Mutations in a minibinder designed against FliW

The target was the flagellar assembly factor FliW from Pyrinomonas.

Target sequence: MPEVKIQGASLAYEESDVINFAEGLIGLPRLRRMVLVKQTDVEPFLWLVPLDDERLAFLVVDPRALFPGYAPSFPAELRDRIGLGEDEKPLMLSIVVVGRDLRSSTVNLRAPLIISPRSMRGTQVVLTESDYRVDHPLPVALAA

Starting minibinder sequence: MFEVYGEEYEGYSFVEIIIYDENGNEINRSQVTLYDDEDDEDDDSIYIDVDYDGEERRFYRKNWKPR

Predicted structure:
Amino acid sequence: MPEVKIQGASLAYEESDVINFAEGLIGLPRLRRMVLVKQTDVEPFLWLVPLDDERLAFLVVDPRALFPGYAPSFPAELRDRIGLGEDEKPLMLSIVVVGRDLRSSTVNLRAPLIISPRSMRGTQVVLTESDYRVDHPLPVALAA
Amino acid sequence: MFEVYGEEYEGYSFVEIIIYDENGNEINRSQVTLYDDEDDEDDDSIYIDVDYDGEERRFYRKNWKPR
């Protein structure tokens, strides 16, 4: 059974758990095969771990869990890029930038990761036509 | 153009990557956590490669900008 390291610990995964980012992430095109890892002590956050370099992990969160009104418009070609069905609800994840504490931490609402659970393909989309920020502060209630 | 910032804490590197367009506007901000269980590891193996718009550069831990 294949395993991935996360913070020095090995975790078993199945190939069906792998999310494929054919173009990688913006600025990181070689990080293409990702697994999501839940750790209960960091809820609602998740770790996104690239199998291409297992020392790395991105802290991510569903932006709608923090901001229920988050409703970006996506380019039409996104559906074809990741095989997202017309009726399919995508998984959305935003990368968190951790500061010295949660109060100084931010979330990138401008460039979410959009994933088709059916195809297990994902892409990072920059929402150039929106006012969403790359550095939106985390909610204070979460830090409490 | 892109910049890489890093901060070290308890065996982790918190590496922030900022990508700018030609006009200096920030278009993306990411952070990756790099864990290296490291007393015996070659410190020159700690790096991240950033590749954007046809330009690729390797940033070693010693060259990350402080945040």

All structures and effects on binding described here were predicted by computation, and none was measured.

The first trial mutated the binder's threonine 33 to valine and aspartate 51 to glutamate, and computed binding went up. Val33 kept the backbone hydrogen bond to target Ala57 and, with a methyl in place of a hydroxyl, also packed against target Trp47. Glu51 retained the backbone bond to Gly27 and the contact with Pro29 of FliW, while its longer side chain reached target Arg30 to form a salt bridge. Either gain could have helped, and both mutations entered the parent sequence.

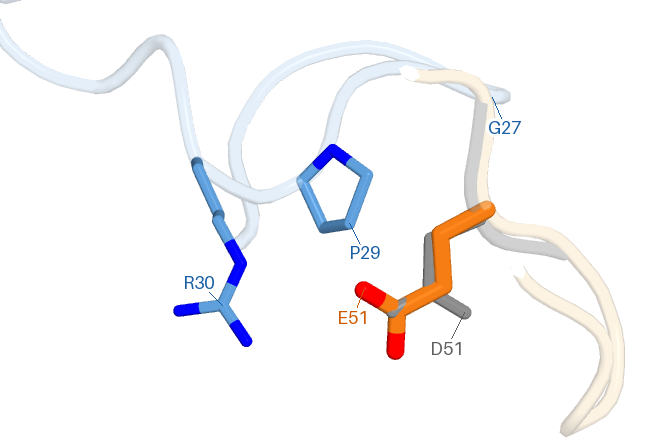
Aspartate 51 to glutamate beside target Gly27, Pro29 and Arg30, with the old side chain gray, the new one orange and target residues blue. The close-ups each come from a single predicted structure, whose polar contacts are dashed; a bond that most other predictions lack is treated as absent in the text.

Mutating glutamate 7 to aspartate and isoleucine 19 to valine left predicted binding about the same. Asp7 preserved a salt bridge to target Arg100, and Val19 rested against target Ile26, which Ile19 had only grazed. Both positions apparently tolerated a shorter side chain of similar chemistry. The parent sequence was retained.

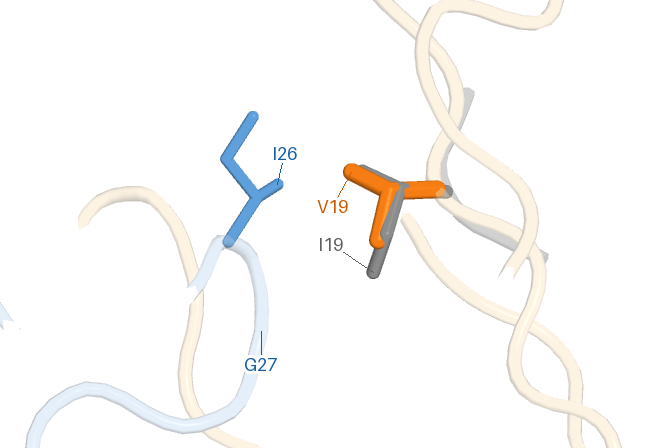
Isoleucine 19 to valine, with target Ile26 and Gly27.

The next trial, arginine 29 to glutamate with tyrosine 52 to aspartate, ranked worse and was discarded. Glu29 kept the backbone bond to Asn108 and the contact with Val134 of FliW, but touched its Val97 instead of its Asp135, while binder Glu16 lost contact with Val97. Asp52 gave up the tyrosine's packing against target Ile26. Placing a negative charge near Asp135 or removing the aromatic ring could each have been responsible.

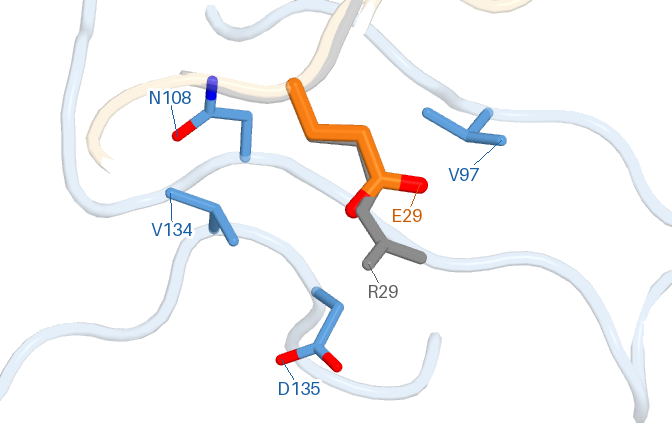
Arginine 29 to glutamate, with target Val97, Asn108, Val134 and Asp135.

With isoleucine 19 mutated to lysine and valine 32 to proline, predicted binding was weaker. Lys19 lay against target Ile26, but binder Tyr52 lost its contact there. Val32 had touched both Leu56 and Phe58 of FliW, whereas Pro32 reached only Phe58. Proline lacks a backbone NH and may have distorted the binder's third strand, which runs along the target, although the lysine could have contributed too. Neither mutation was kept.

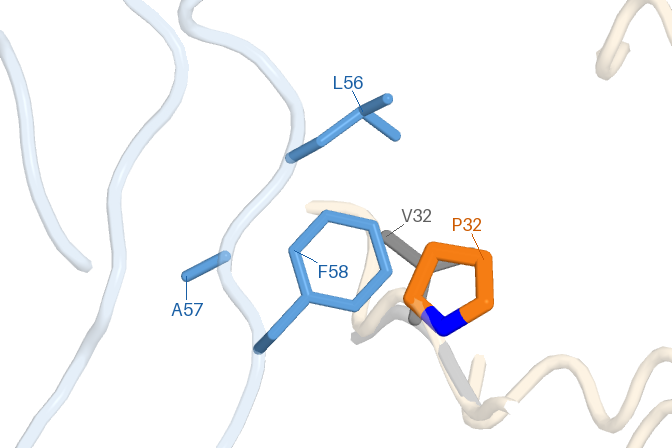
Valine 32 to proline, with target Leu56, Ala57 and Phe58.

Leucine 34 to aspartate, combined with aspartate 49 to tryptophan, was predicted to be harmful and was dropped. Asp34 touched target Arg55 as well as Leu56, but set a charge against a hydrophobic side chain previously met by leucine. Trp49 packed against target Arg30, whereas Asp49 had only brushed the same loop. Elsewhere, binder Val50 lost contact with target Gly27, and binder Glu26 came close to the like charge of target Asp135. The added contacts seemingly did not offset these costs.

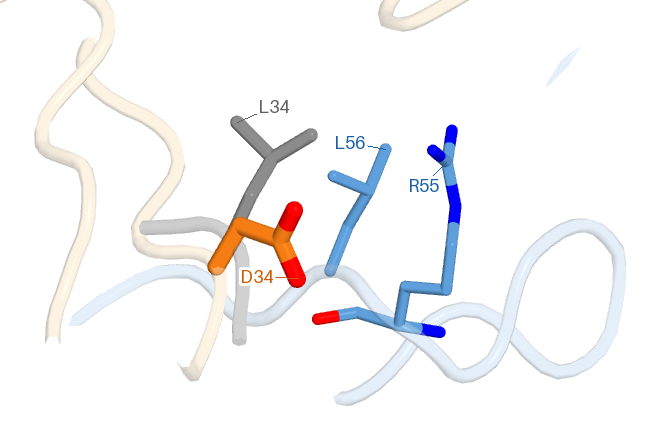
Leucine 34 to aspartate, with target Arg55 and Leu56.

When isoleucine 17 alone was mutated to aspartate, computed binding fell sharply, and the parent sequence stood. Ile17, in the binder's second strand, had packed against target Leu28. The mutant could not be placed on FliW with confidence, so its contacts could not be interpreted. Burying a carboxylate in place of a hydrophobic side chain probably disrupted this contact, the binder's own fold, or both.

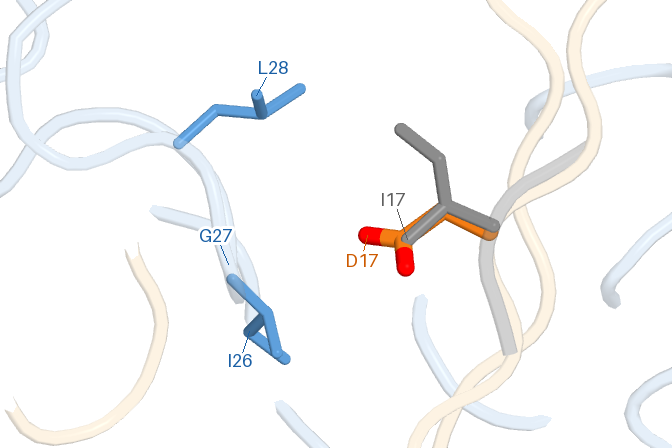
Isoleucine 17 to aspartate, with target Ile26, Gly27 and Leu28.

A trial of tyrosine 35 to histidine and isoleucine 48 to alanine ranked worse. His35 still touched target Gln7, but lost the tyrosine's contact with Gly8 and its backbone hydrogen bond to Arg55 of FliW. Ile48 had spanned target Leu28 and Leu56, and alanine was too short to reach either. Both mutations thus removed interactions, and neither was carried forward.

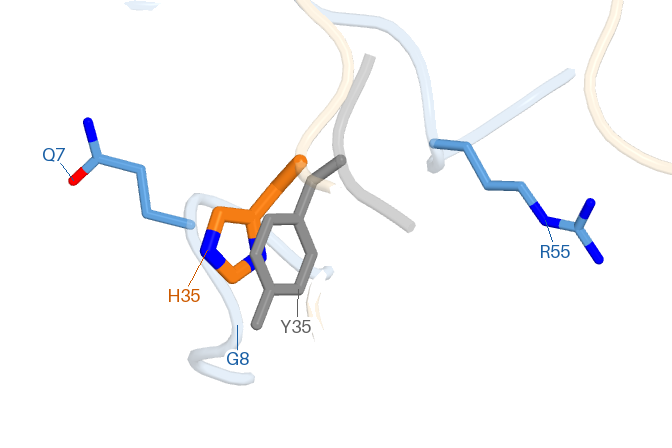
Tyrosine 35 to histidine, with target Gln7, Gly8 and Arg55.

Glutamine 31 to methionine and glutamate 56 to glutamine together made predicted binding stronger. Met31 packed against target Val97 and Val98 as the glutamine had, but gave up a hydrogen bond to the Val98 backbone. A nonpolar side chain may have suited the two valines well enough to outweigh that loss. Gln56 made no lasting contact with FliW, where Glu56 had only skimmed target Arg30. Both mutations joined the parent sequence.

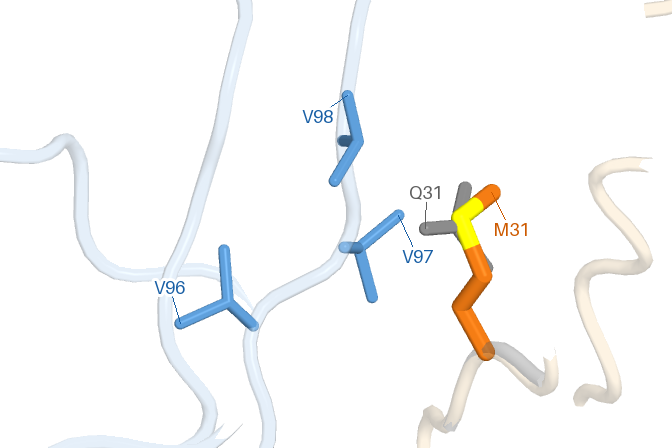
Glutamine 31 to methionine, with target Val96, Val97 and Val98.

Computed binding hardly moved when glutamate 7 was mutated to alanine and glutamate 16 to leucine. Ala7 lost the salt bridge to target Arg100, Leu16 took over the glutamate's packing against target Val97, and binder Asn28 lost a hydrogen bond to target Gln124. Unless opposing effects cancelled, those polar interactions contributed little. The mutations were not adopted.

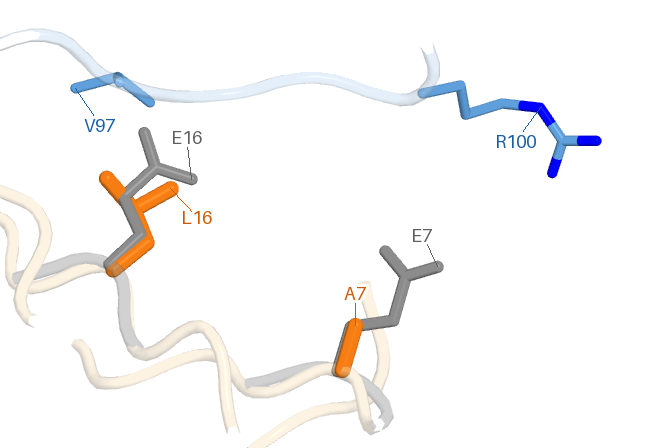
Glutamate 16 to leucine and glutamate 7 to alanine, with target Val97 and Arg100.

Phenylalanine 14 to leucine was predicted to be helpful and became part of the parent sequence. Both side chains, in the binder's second strand, made only marginal contact with target Val98. Binder Tyr12 and Tyr35 also lost their contacts with target Gln7 and Gly8, respectively, so the contacts did not explain the gain.

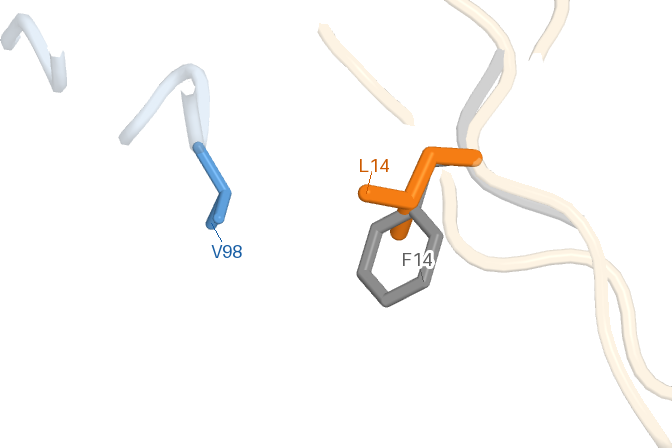
Phenylalanine 14 to leucine, with target Val98.

Mutating glutamate 16 to alanine had no clear effect on predicted binding and was not retained. Ala16 no longer reached target Val97, while binder Arg29 gained a contact with target Asp135. Since leucine had also been tolerated here, the contact between position 16 and Val97 appeared dispensable.

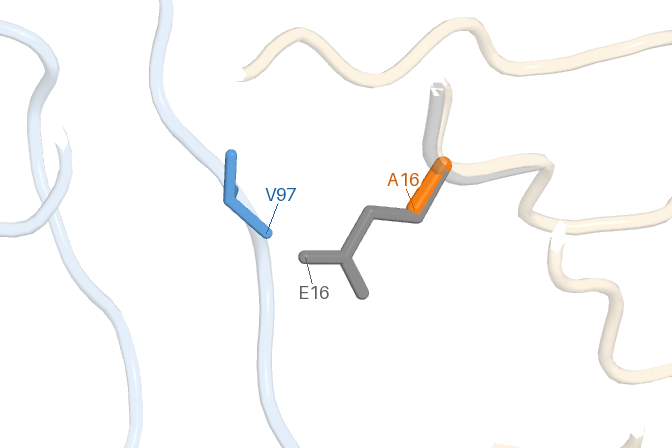
Glutamate 16 to alanine, with target Val97.

The mutation of arginine 57 to glutamate ranked about level with the parent sequence, which stayed as it was. Neither side chain, in the binder's fifth strand, made steady contact with FliW, which probably explained why reversing the charge mattered so little.

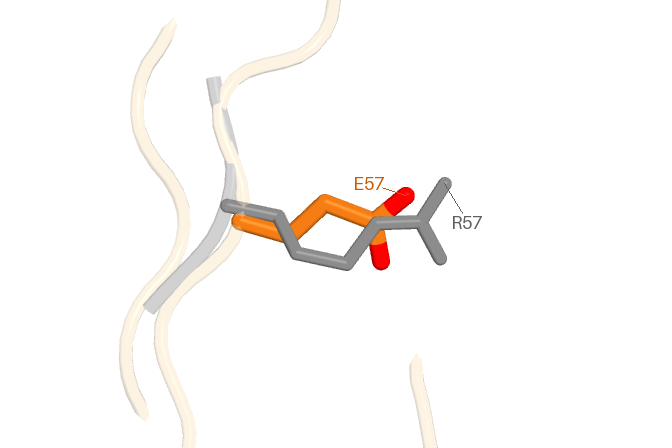
Arginine 57 to glutamate, with no target residue close enough to be drawn.

Leucine 14 to glycine, together with arginine 67 to tryptophan, made predicted binding much weaker. Gly14 lost the leucine's slight contact with target Val98, and Trp67 neither replaced the arginine's hydrogen bond to the Val98 backbone nor settled against FliW elsewhere. Binder Tyr47 also lost its hydrogen bond to target Arg55, although Tyr35 regained contact with target Gly8. Glycine may have destabilized the binder's strand, but this could not be separated from the loss of Arg67. Both mutations were rejected.

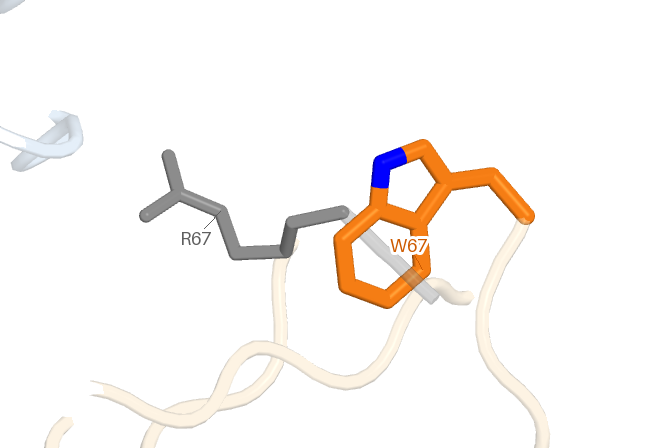
Arginine 67 to tryptophan, with the old binder laid onto the new pose and no target residue close enough to be drawn.

Tyrosine 9 to lysine was predicted to be harmless but brought no gain, and it was set aside. This position in the binder's first strand had no persistent contact with the target before or after the mutation.

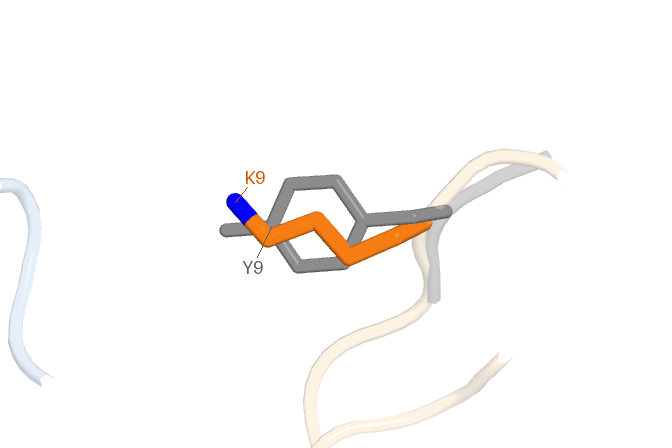
Tyrosine 9 to lysine, with no target residue close enough to be drawn.

Reverting glutamine 56 to glutamate left computed binding essentially unchanged, so the parent sequence kept Gln56. The restored glutamate made only a glancing contact with target Arg30. This result suggested that Met31 had supplied the gain when the two positions were mutated together.

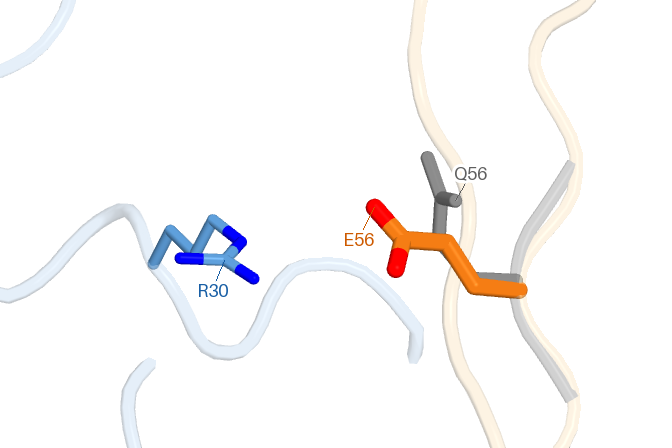
Glutamine 56 to glutamate, with target Arg30.

Combining glutamine 56 to glutamate with arginine 57 to glutamate gave a design that ranked about the same, and it was not adopted. Glu56 now formed a salt bridge with target Arg30, while Glu57 stayed clear of FliW. The bridge may have added little because binder Glu51 already paired with that arginine in the parent sequence.

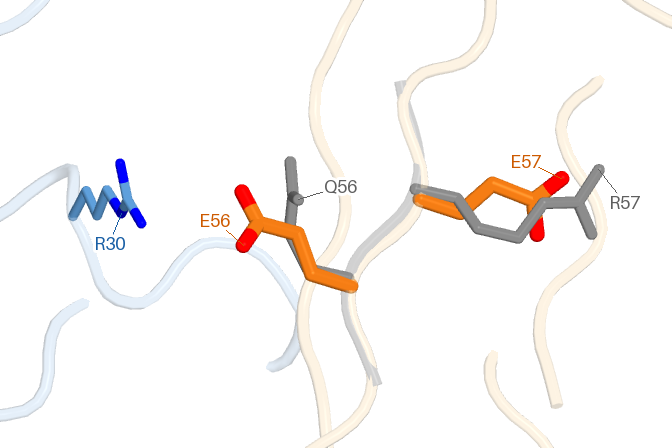
Glutamine 56 to glutamate and arginine 57 to glutamate, with target Arg30.

The best design carried five mutations: phenylalanine 14 to leucine, glutamine 31 to methionine, threonine 33 to valine, aspartate 51 to glutamate and glutamate 56 to glutamine. It ranked far better than the starting design, and its interface was predicted with confidence.

Final minibinder sequence: MFEVYGEEYEGYSLVEIIIYDENGNEINRSMVVLYDDEDDEDDDSIYIDVEYDGEQRRFYRKNWKPR

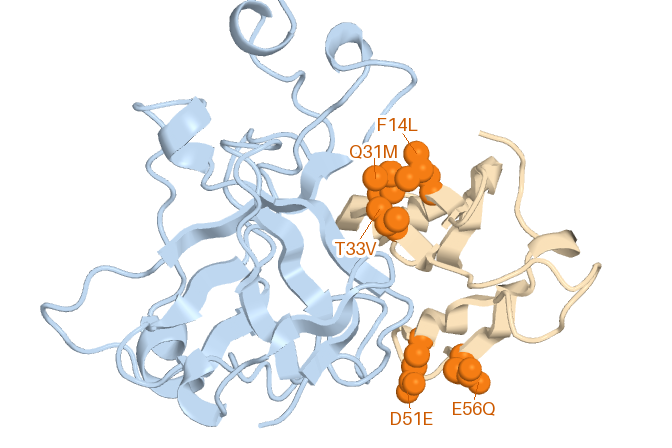
The whole final complex, with the target pale blue, the binder pale orange and the side chains that differ from the start as orange spheres.

Overall, the predictions favored a binder that paired its strands with FliW and covered the neighboring hydrophobic residues. Backbone hydrogen bonds joined binder positions 33, 35 and 51 to target Ala57, Arg55 and Gly27. Along the third strand, the favored side chains were methionine at 31 against target Val97 and Val98, valines at 32 and 33 against target Leu56, Phe58 and Trp47, leucine at 34 against target Leu56, and tyrosine at 35 beside target Gln7. Binder Ile17, Ile48 and Tyr52 covered the target loop bearing Ile26 and Leu28. Among polar contacts, the best design had Glu51 paired with target Arg30, Arg29 near target Asp135 and Arg67 bonded to the backbone of target Val98, although none was tested alone. Leucine was preferred to phenylalanine at binder position 14, whereas positions 7, 9, 16, 56 and 57 tolerated change.

The predictions argued most clearly against aspartate at binder position 17. Less certainly, because these mutations were made in pairs, they disfavored acidic residues at 29, 34 and 52, proline at 32, glycine at 14, smaller side chains at 35 and 48, and replacement of Arg67 with tryptophan.